A binder for this site on the molybdopterin synthase sulfur carrier subunit from Kyrpidia has to suit two kinds of chemistry at once. Greasy side chains lie on and beside the target's strands, while the surrounding loops present charges, amides and backbone groups that need polar partners if they are to give up water. The binder here is a nanobody, numbered sequentially along its chain. All structures and outcomes that follow are model predictions, and none is an experimental finding.

Target sequence: MRVNVLWFAELADRMNERETVIELPEGVAVRDLRGRVGDQFGQIADLLDRCMVAINGEYAGPERVLKSGDQVAFIPPVSGG

Starting nanobody: QVQLQESGGGLVQAGGSLRLSCAASGNISSIKYMGWYRQAPGKEREFVAGILLGGTDYADSVKGRFTISRDNAKNTVYLQMNSLKPEDTAVYYCAAGAKFNEPDYWGQGTQVTVSS

Predicted structure:
């Protein structure tokens, strides 16, 4: 299955692009995606643990299973309210 | 349906600041993304800034000068425009939709004119 991953802020700068289509096995959850992204894109691996994940505009926990066509956003933490 | 109403445009001197607002009404539960676009005379409409949850992105030409923010309680997005240049002169459109940078709804636009 394919998901569209959005990169924001420093993630976009390090990736030198705003989004990437990533192919995944069926049944992959958010935590597995995070691990795979860190392995595939070493330049952002150290930032990923601090990012929240949103799927189609809603925050998602690590157990949430991805579906083909999902728009997945890694959102760096917002410093200070 | 969703209605978007921009406000805050006007005439300003170069180096000045403006703050645009866009209020969403109607069936807003379908709105996840809000963004700002602009169209100068004789040019195509271009992306300026977008916000999805806390994630923000900006066109390279406005980074460091413009800031997008959102008040979810008011269903309103803002564009703070600082250090304005004559080349920022355009009609600014608010847009909204379900996915980032794929708007389904557009406002009517507000004119921003930056004089030298």
């Amino acid at each position: 299955m394919r998901v569209n991953v959005l990169w924001f802020a420093e993630l976009a700068d390090r990736m030198n692009e705003r989004e990437t289509v990533i192919e995944l096995p069926e049944g992959v959850a958010v935590r597995d995606l995070r691990g795979r992204v860190g392995d595939q894109f070493g330049q952002i691996a150290d930032l990923l643990d601090r990012c929240m994940v949103a799927i189609n505009g809603e925050y998602a926990g690590p157990e949430r299973v991805l579906k083909s066509g999902d728009q997945v956003a890694f959102i760096p933490p917002v410093s200070g309210g | 349906q969703v209605q978007l109403q921009e406000s805050g445009g006007g005439l300003v001197q170069a180096g000045g600041s403006l703050r645009l607002s866009c209020a969403a009404s109607g069936n807003i539960s379908s709105i996840k993304y809000m963004g700002w676009y602009r169209q100068a005379p004789g040019k195509e409409r271009e992306f300026v800034a977008g916000i999805l949850l806390g994630g923000t992105d900006y066109a390279d030409s406005v980074k460091g000068r413009f800031t997008i923010s959102r008040d979810n309680a008011k269903n309103t997005v803002y564009l703070q425009m600082n250090s304005l240049k004559p080349e920022d002169t355009a009609v600014y459109y608010c847009a909204a939709g379900a996915k980032f940078n794929e708007p389904d709804y557009w406002g009517q636009g507000t004119q921003v004119t930056v004089s030298s």

Each mutant is made from the best design so far and compared with it. Substitutions always refer to the nanobody.

The first mutant combines L53M and D57N in CDR2. L53 lies against the target's G57, E58, Y59 and I75, and D57 forms a salt bridge with the target's R18. Predicted binding is about the same, so neither substitution is kept. M53 touches the target's M52, Y59 and I75, while N57 trades the salt bridge for a hydrogen bond to the backbone of W7 and rests against F8 and R18. The binder's L52 also reaches F8, and its T56 makes a backbone hydrogen bond with the target's A9. Gains and losses may simply cancel.

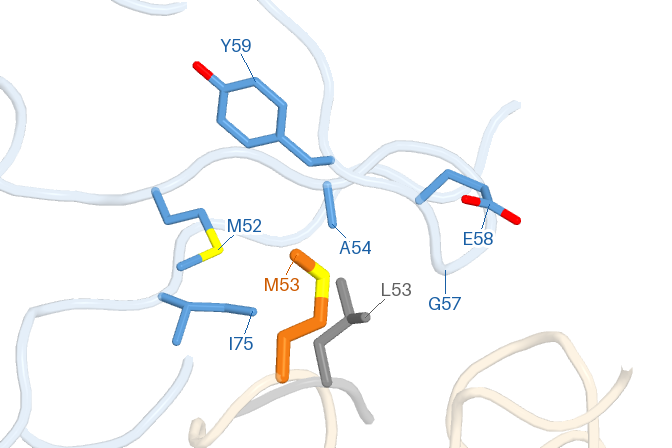
L53M near the target's M52, Y59 and I75, with the old side chain gray, the new one orange and target residues blue, as in all close-ups. Throughout, dashed lines are the polar contacts of just the one model drawn; the text follows the consensus of the predictions, so the two can differ.

L53G removes that same leucine side chain, and comes paired with A59N, at a CDR2 position that only grazes the target's R18. This mutant is a poorer predicted binder, with no reliable placement on the target. Losing the leucine's nonpolar surface is a plausible cause, though the two substitutions cannot be separated.

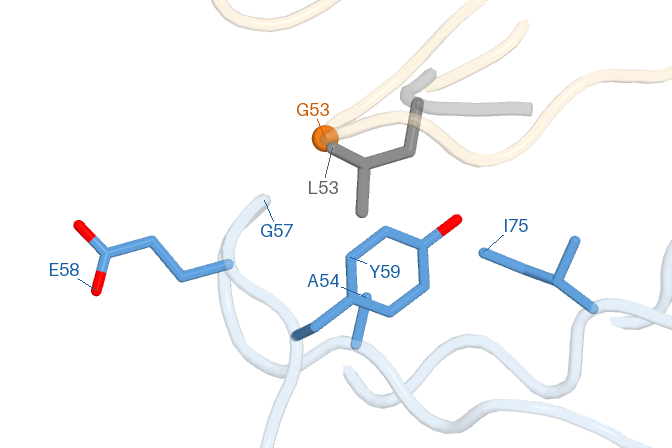
L53G beside the target's G57, E58, Y59 and I75.

D57L, on its own, replaces the aspartate that pairs with the target's R18. The result is expected to be a weaker binder, and its pose is uncertain. Leucine is similar in size but can make neither aspartate's salt bridge nor asparagine's hydrogen bond, which suggests that this position needs a polar group.

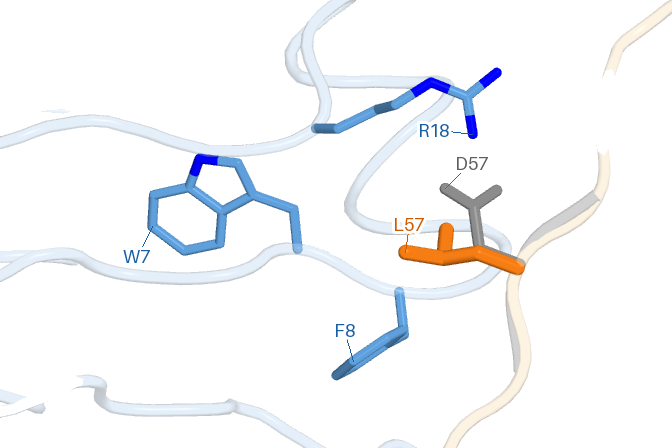
D57L overlaid on the earlier pose, near the target's W7, F8 and R18.

In CDR3, K99P changes a lysine that rests on the target's Q71. It makes for a poorer predicted binder, with no well-defined binding position. Proline lacks lysine's reach and restricts the backbone, possibly disturbing the neighboring F100, which contacts the target's L6, F8 and Q71.

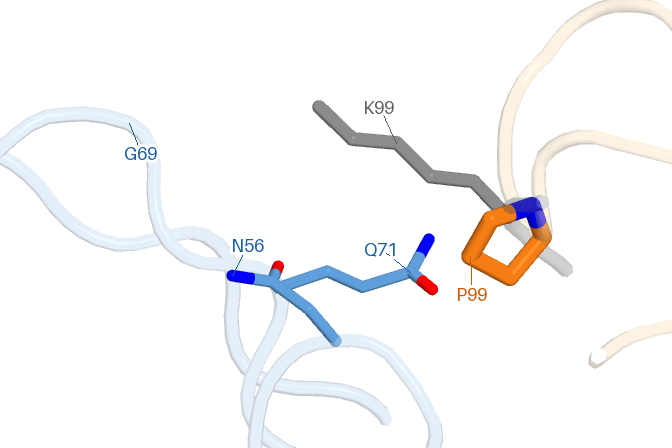
K99P overlaid on the earlier pose, with the target's N56, G69 and Q71.

K32P puts a proline in CDR1, where the lysine touches the target's G57 and forms a salt bridge with E58. The mutant is expected to be a weaker binder. No dependable complex emerges, perhaps because proline stiffens the loop and offers no hydrogen bond donor to this polar stretch of the target.

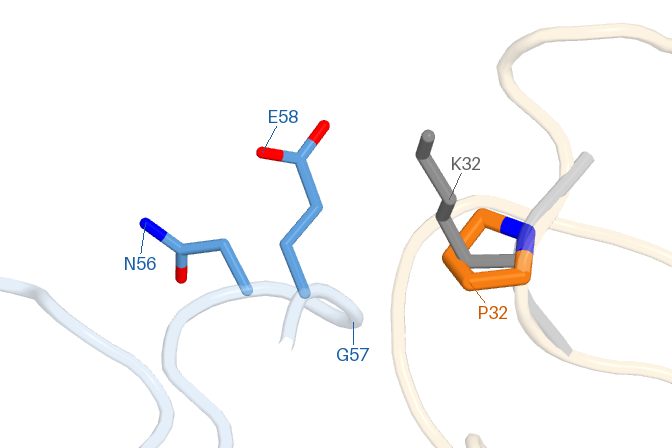
K32P overlaid on the earlier pose, beside the target's N56, G57 and E58.

K32S swaps the same lysine, with its link to E58, for a small alcohol. This is a better predicted binder and becomes the best design so far. S32 stays against the target's G57 and now hydrogen bonds to its backbone, while the binder's L52 gains contact with F8. Glycine leaves its backbone accessible, and a short side chain bonding there probably allows a fit worth more than the lost salt bridge.

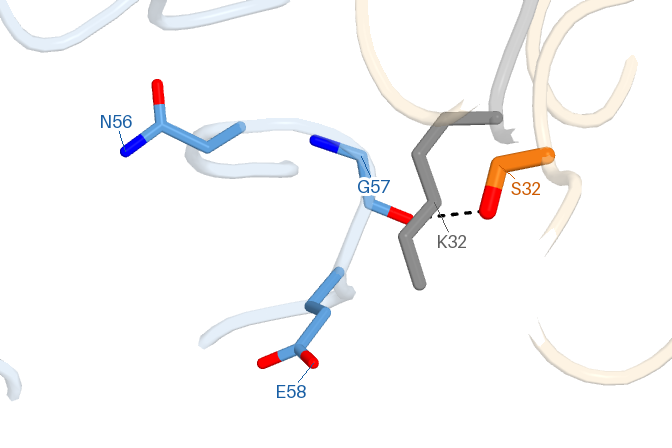
K32S next to the target's N56, G57 and E58.

S32Q lengthens the side chain that bonds to the backbone of G57, while keeping it polar. The mutant is a far poorer predicted binder. Q32 still touches G57, but the hydrogen bond is gone and the binder's L52 leaves F8. Glutamine seems too long to put its donor where serine's sits.

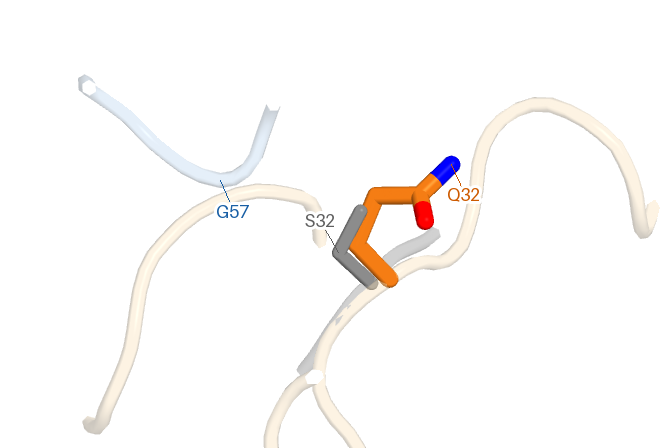
S32Q facing the target's G57.

With S32 retained, L52Q alters the CDR2 leucine that now lies on the target's F8. The outcome is a much weaker expected binder, without a trustworthy pose. An amide among nonpolar neighbors may have to shed water without finding hydrogen bonds in return.

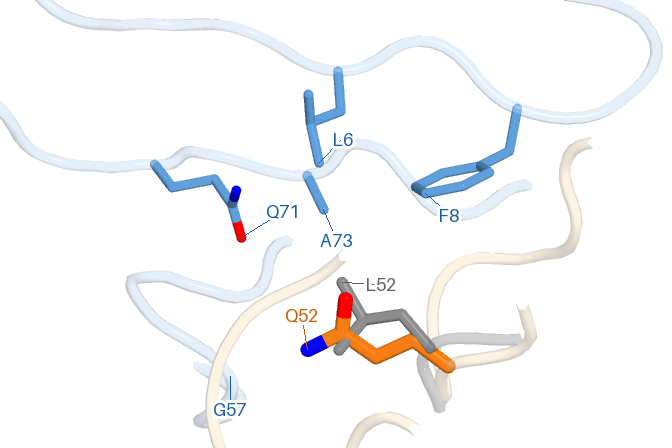
L52Q overlaid on the earlier pose, among the target's L6, F8, G57, Q71 and A73.

F100L changes the CDR3 phenylalanine that covers the target's L6 and F8 and hydrogen bonds to Q71 through its backbone. It gives a far poorer predicted binder, whose position on the target is unresolved. Leucine is also hydrophobic, so the size and flat face of the ring are probably what this patch needs.

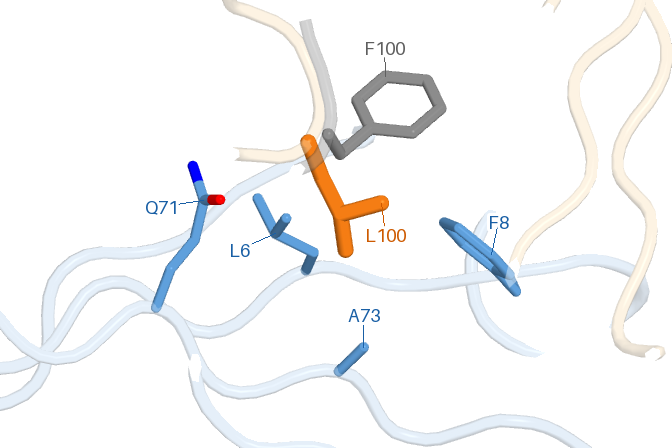
F100L with the target's L6, F8, Q71 and A73.

L53R and T56V arrive together in CDR2. At this stage L53 sits on the target's Y59 and I75, and T56 just brushes F8. This mutant is expected to be a much weaker binder and has no convincing pose. Forcing a charge against nonpolar side chains could explain that, but so could losing the threonine's hydroxyl.

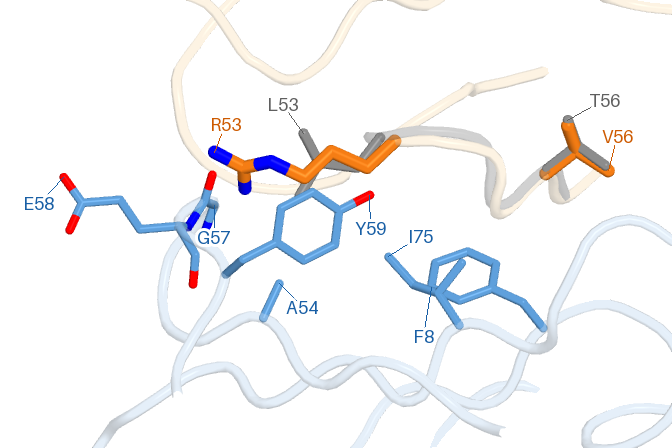
L53R and T56V overlaid on the earlier pose, near the target's F8, Y59 and I75.

A98K and K99R change adjacent CDR3 residues. A98 hardly reaches the target's N56 and G57, while K99 lies along N56 and Q71. Together they yield a better predicted binder, and both are carried forward with S32. K98 contacts N56 and forms a salt bridge with E58, the acid once paired with the binder's K32. R99 keeps the lysine's contacts and adds hydrogen bonds to N56 and the backbone of G69, as suits arginine's broad array of donors. Either substitution, or both, may account for the gain.

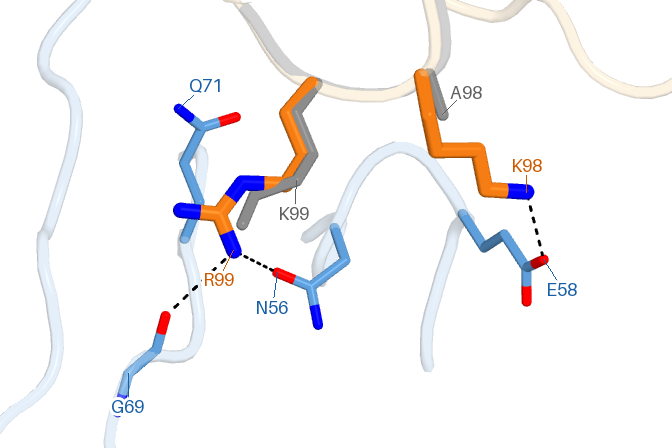
A98K and K99R with the target's N56, E58, G69 and Q71.

S32T adds a methyl group to the serine bonded to the target's G57. The new design is a poorer predicted binder. Threonine preserves the hydrogen bond, but the binder's L52 loses contact with F8, and its K98 with N56. The hydroxyl alone is apparently not enough, and the branch may crowd a close fit.

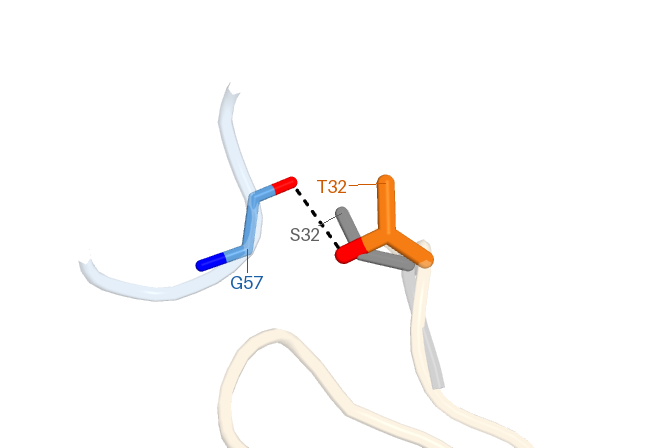
S32T against the target's G57.

K98L replaces the lysine that touches the target's N56 and pairs with E58. A much weaker binder is expected. L98 makes only glancing contact with N56 and G57. Since R99 is still present, this points to a real contribution from K98 in the model, most likely through its charge.

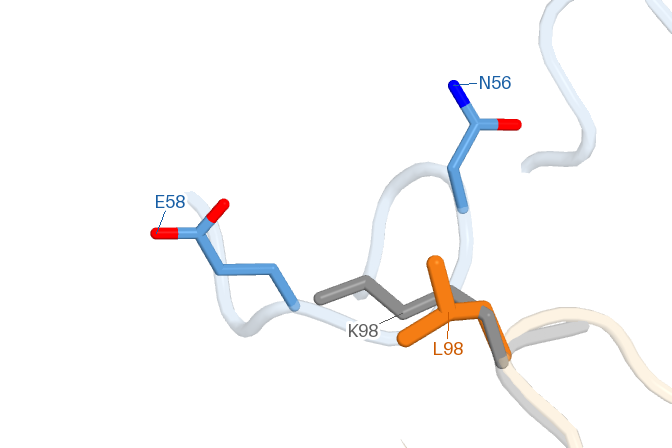
K98L near the target's N56 and E58.

Y58F removes the hydroxyl from a CDR2 tyrosine whose backbone hydrogen bonds to the target's R18. Predicted binding is essentially unchanged, and the tyrosine stays. F58 makes the same bond, which needs no hydroxyl. The binder's K98 slips off N56 here too, suggesting that this contact matters little.

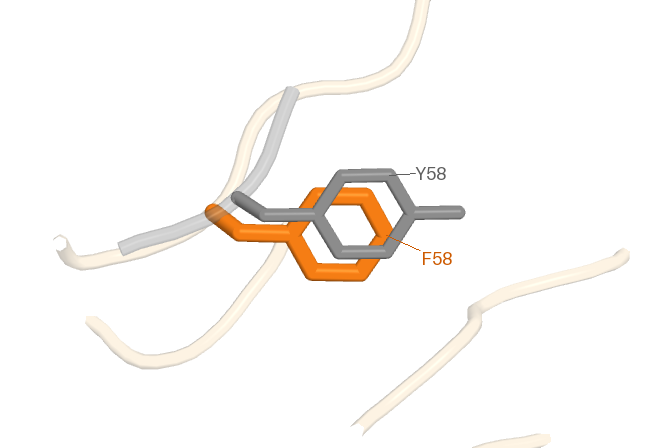
Y58F, with no target residue close enough to be drawn.

L53M returns, this time with G55D. L53 rests on the target's Y59 and I75, and G55, also in CDR2, barely meets F8 and I75. The pair makes a far poorer predicted binder. M53 touches the target's A54, G57, Y59 and I75, D55 presses against F8, and K98 loses N56. Methionine was tolerated earlier, so suspicion falls on the carboxylate beside a nonpolar ring, although that earlier background was different.

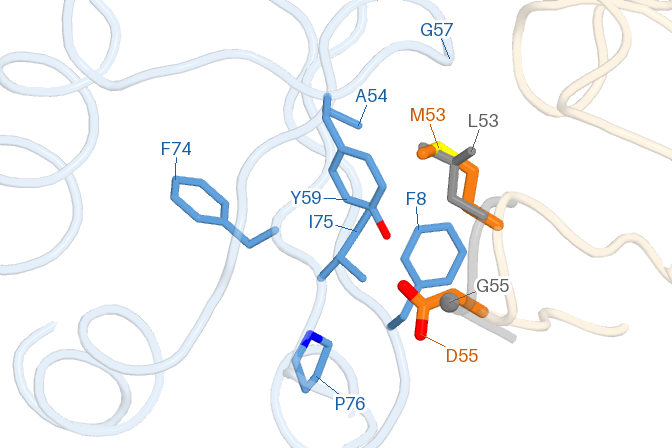
L53M and G55D among the target's A54, G57, Y59, F8 and I75.

G55A gives that glycine, at the edge of F8 and I75, a methyl group. The mutant is expected to be a stronger binder and takes over as the best design so far. A55 nestles against both target residues, although the binder's L52 no longer touches F8 and its L53 leaves I75. The methyl probably fills a small nonpolar gap, and may also steady the loop.

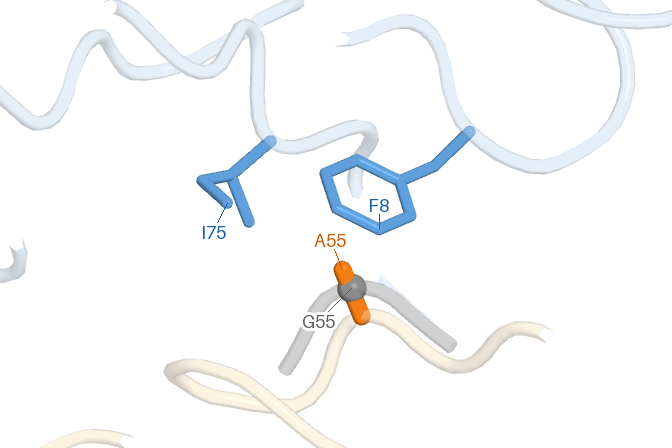
G55A beside the target's F8 and I75.

A59D introduces an acid at a CDR2 position with no consistent target contact. It is neither a better nor a poorer predicted binder, so the alanine remains. D59 only skims the target's R18, which already has the binder's D57 and D60 as partners and may gain little from another.

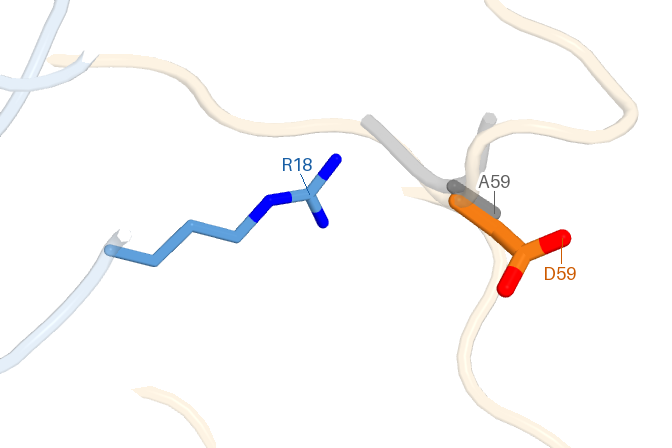
A59D near the target's R18.

Y58L takes away the aromatic ring from the residue whose backbone bonds to R18. Expected binding stays about level, and the substitution is not adopted. L58 keeps the hydrogen bond, again implying that the main chain does the work here.

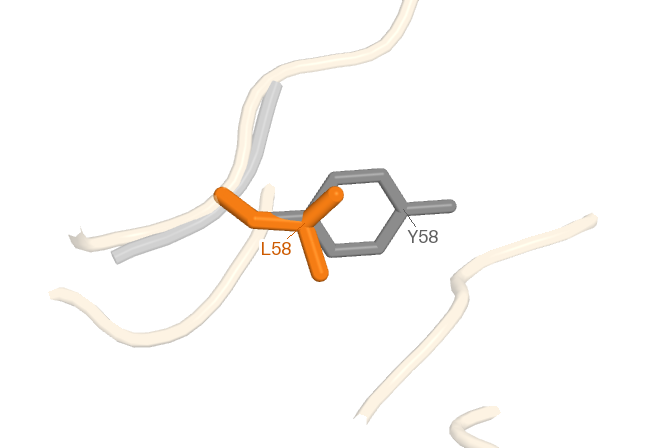
Y58L, with no target residue within drawing range.

The best design overall carries K32S, G55A, A98K and K99R. It is a far better predicted binder than the starting nanobody, and its interface is modelled with confidence.

Final nanobody: QVQLQESGGGLVQAGGSLRLSCAASGNISSISYMGWYRQAPGKEREFVAGILLGATDYADSVKGRFTISRDNAKNTVYLQMNSLKPEDTAVYYCAAGKRFNEPDYWGQGTQVTVSS

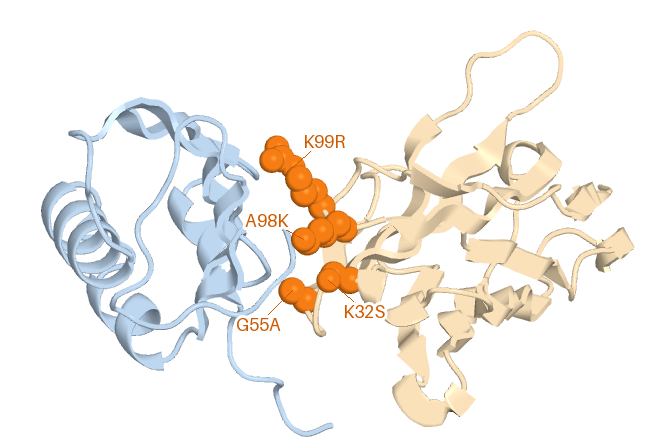
The whole final complex, with the target pale blue, the binder pale orange and the side chains that differ from the start as orange spheres.

Against this target, the predictions favor closely fitted nonpolar side chains over the greasy patch. That means an aromatic ring at binder position 100 for the target's L6 and F8, and an alanine at 55 for F8 and I75. Leucine is preferred to glutamine at 52, and a hydrophobic residue at 53 appears to suit Y59, though that position was only changed in pairs.

Around the patch, they favor serine at binder position 32 for the backbone of the target's G57, lysine at 98 for E58, and, alongside it, arginine at 99 for N56 and G69. The target's R18 is met by the binder's D57 and D60 and the backbone of residue 58, while the side chains at 58 and 59 tolerate the changes tried. The things to avoid are proline at 32 or 99, anything larger than serine at 32, leucine in place of the charges at 57 and 98, and probably any charge pushed against the target's F8 and I75.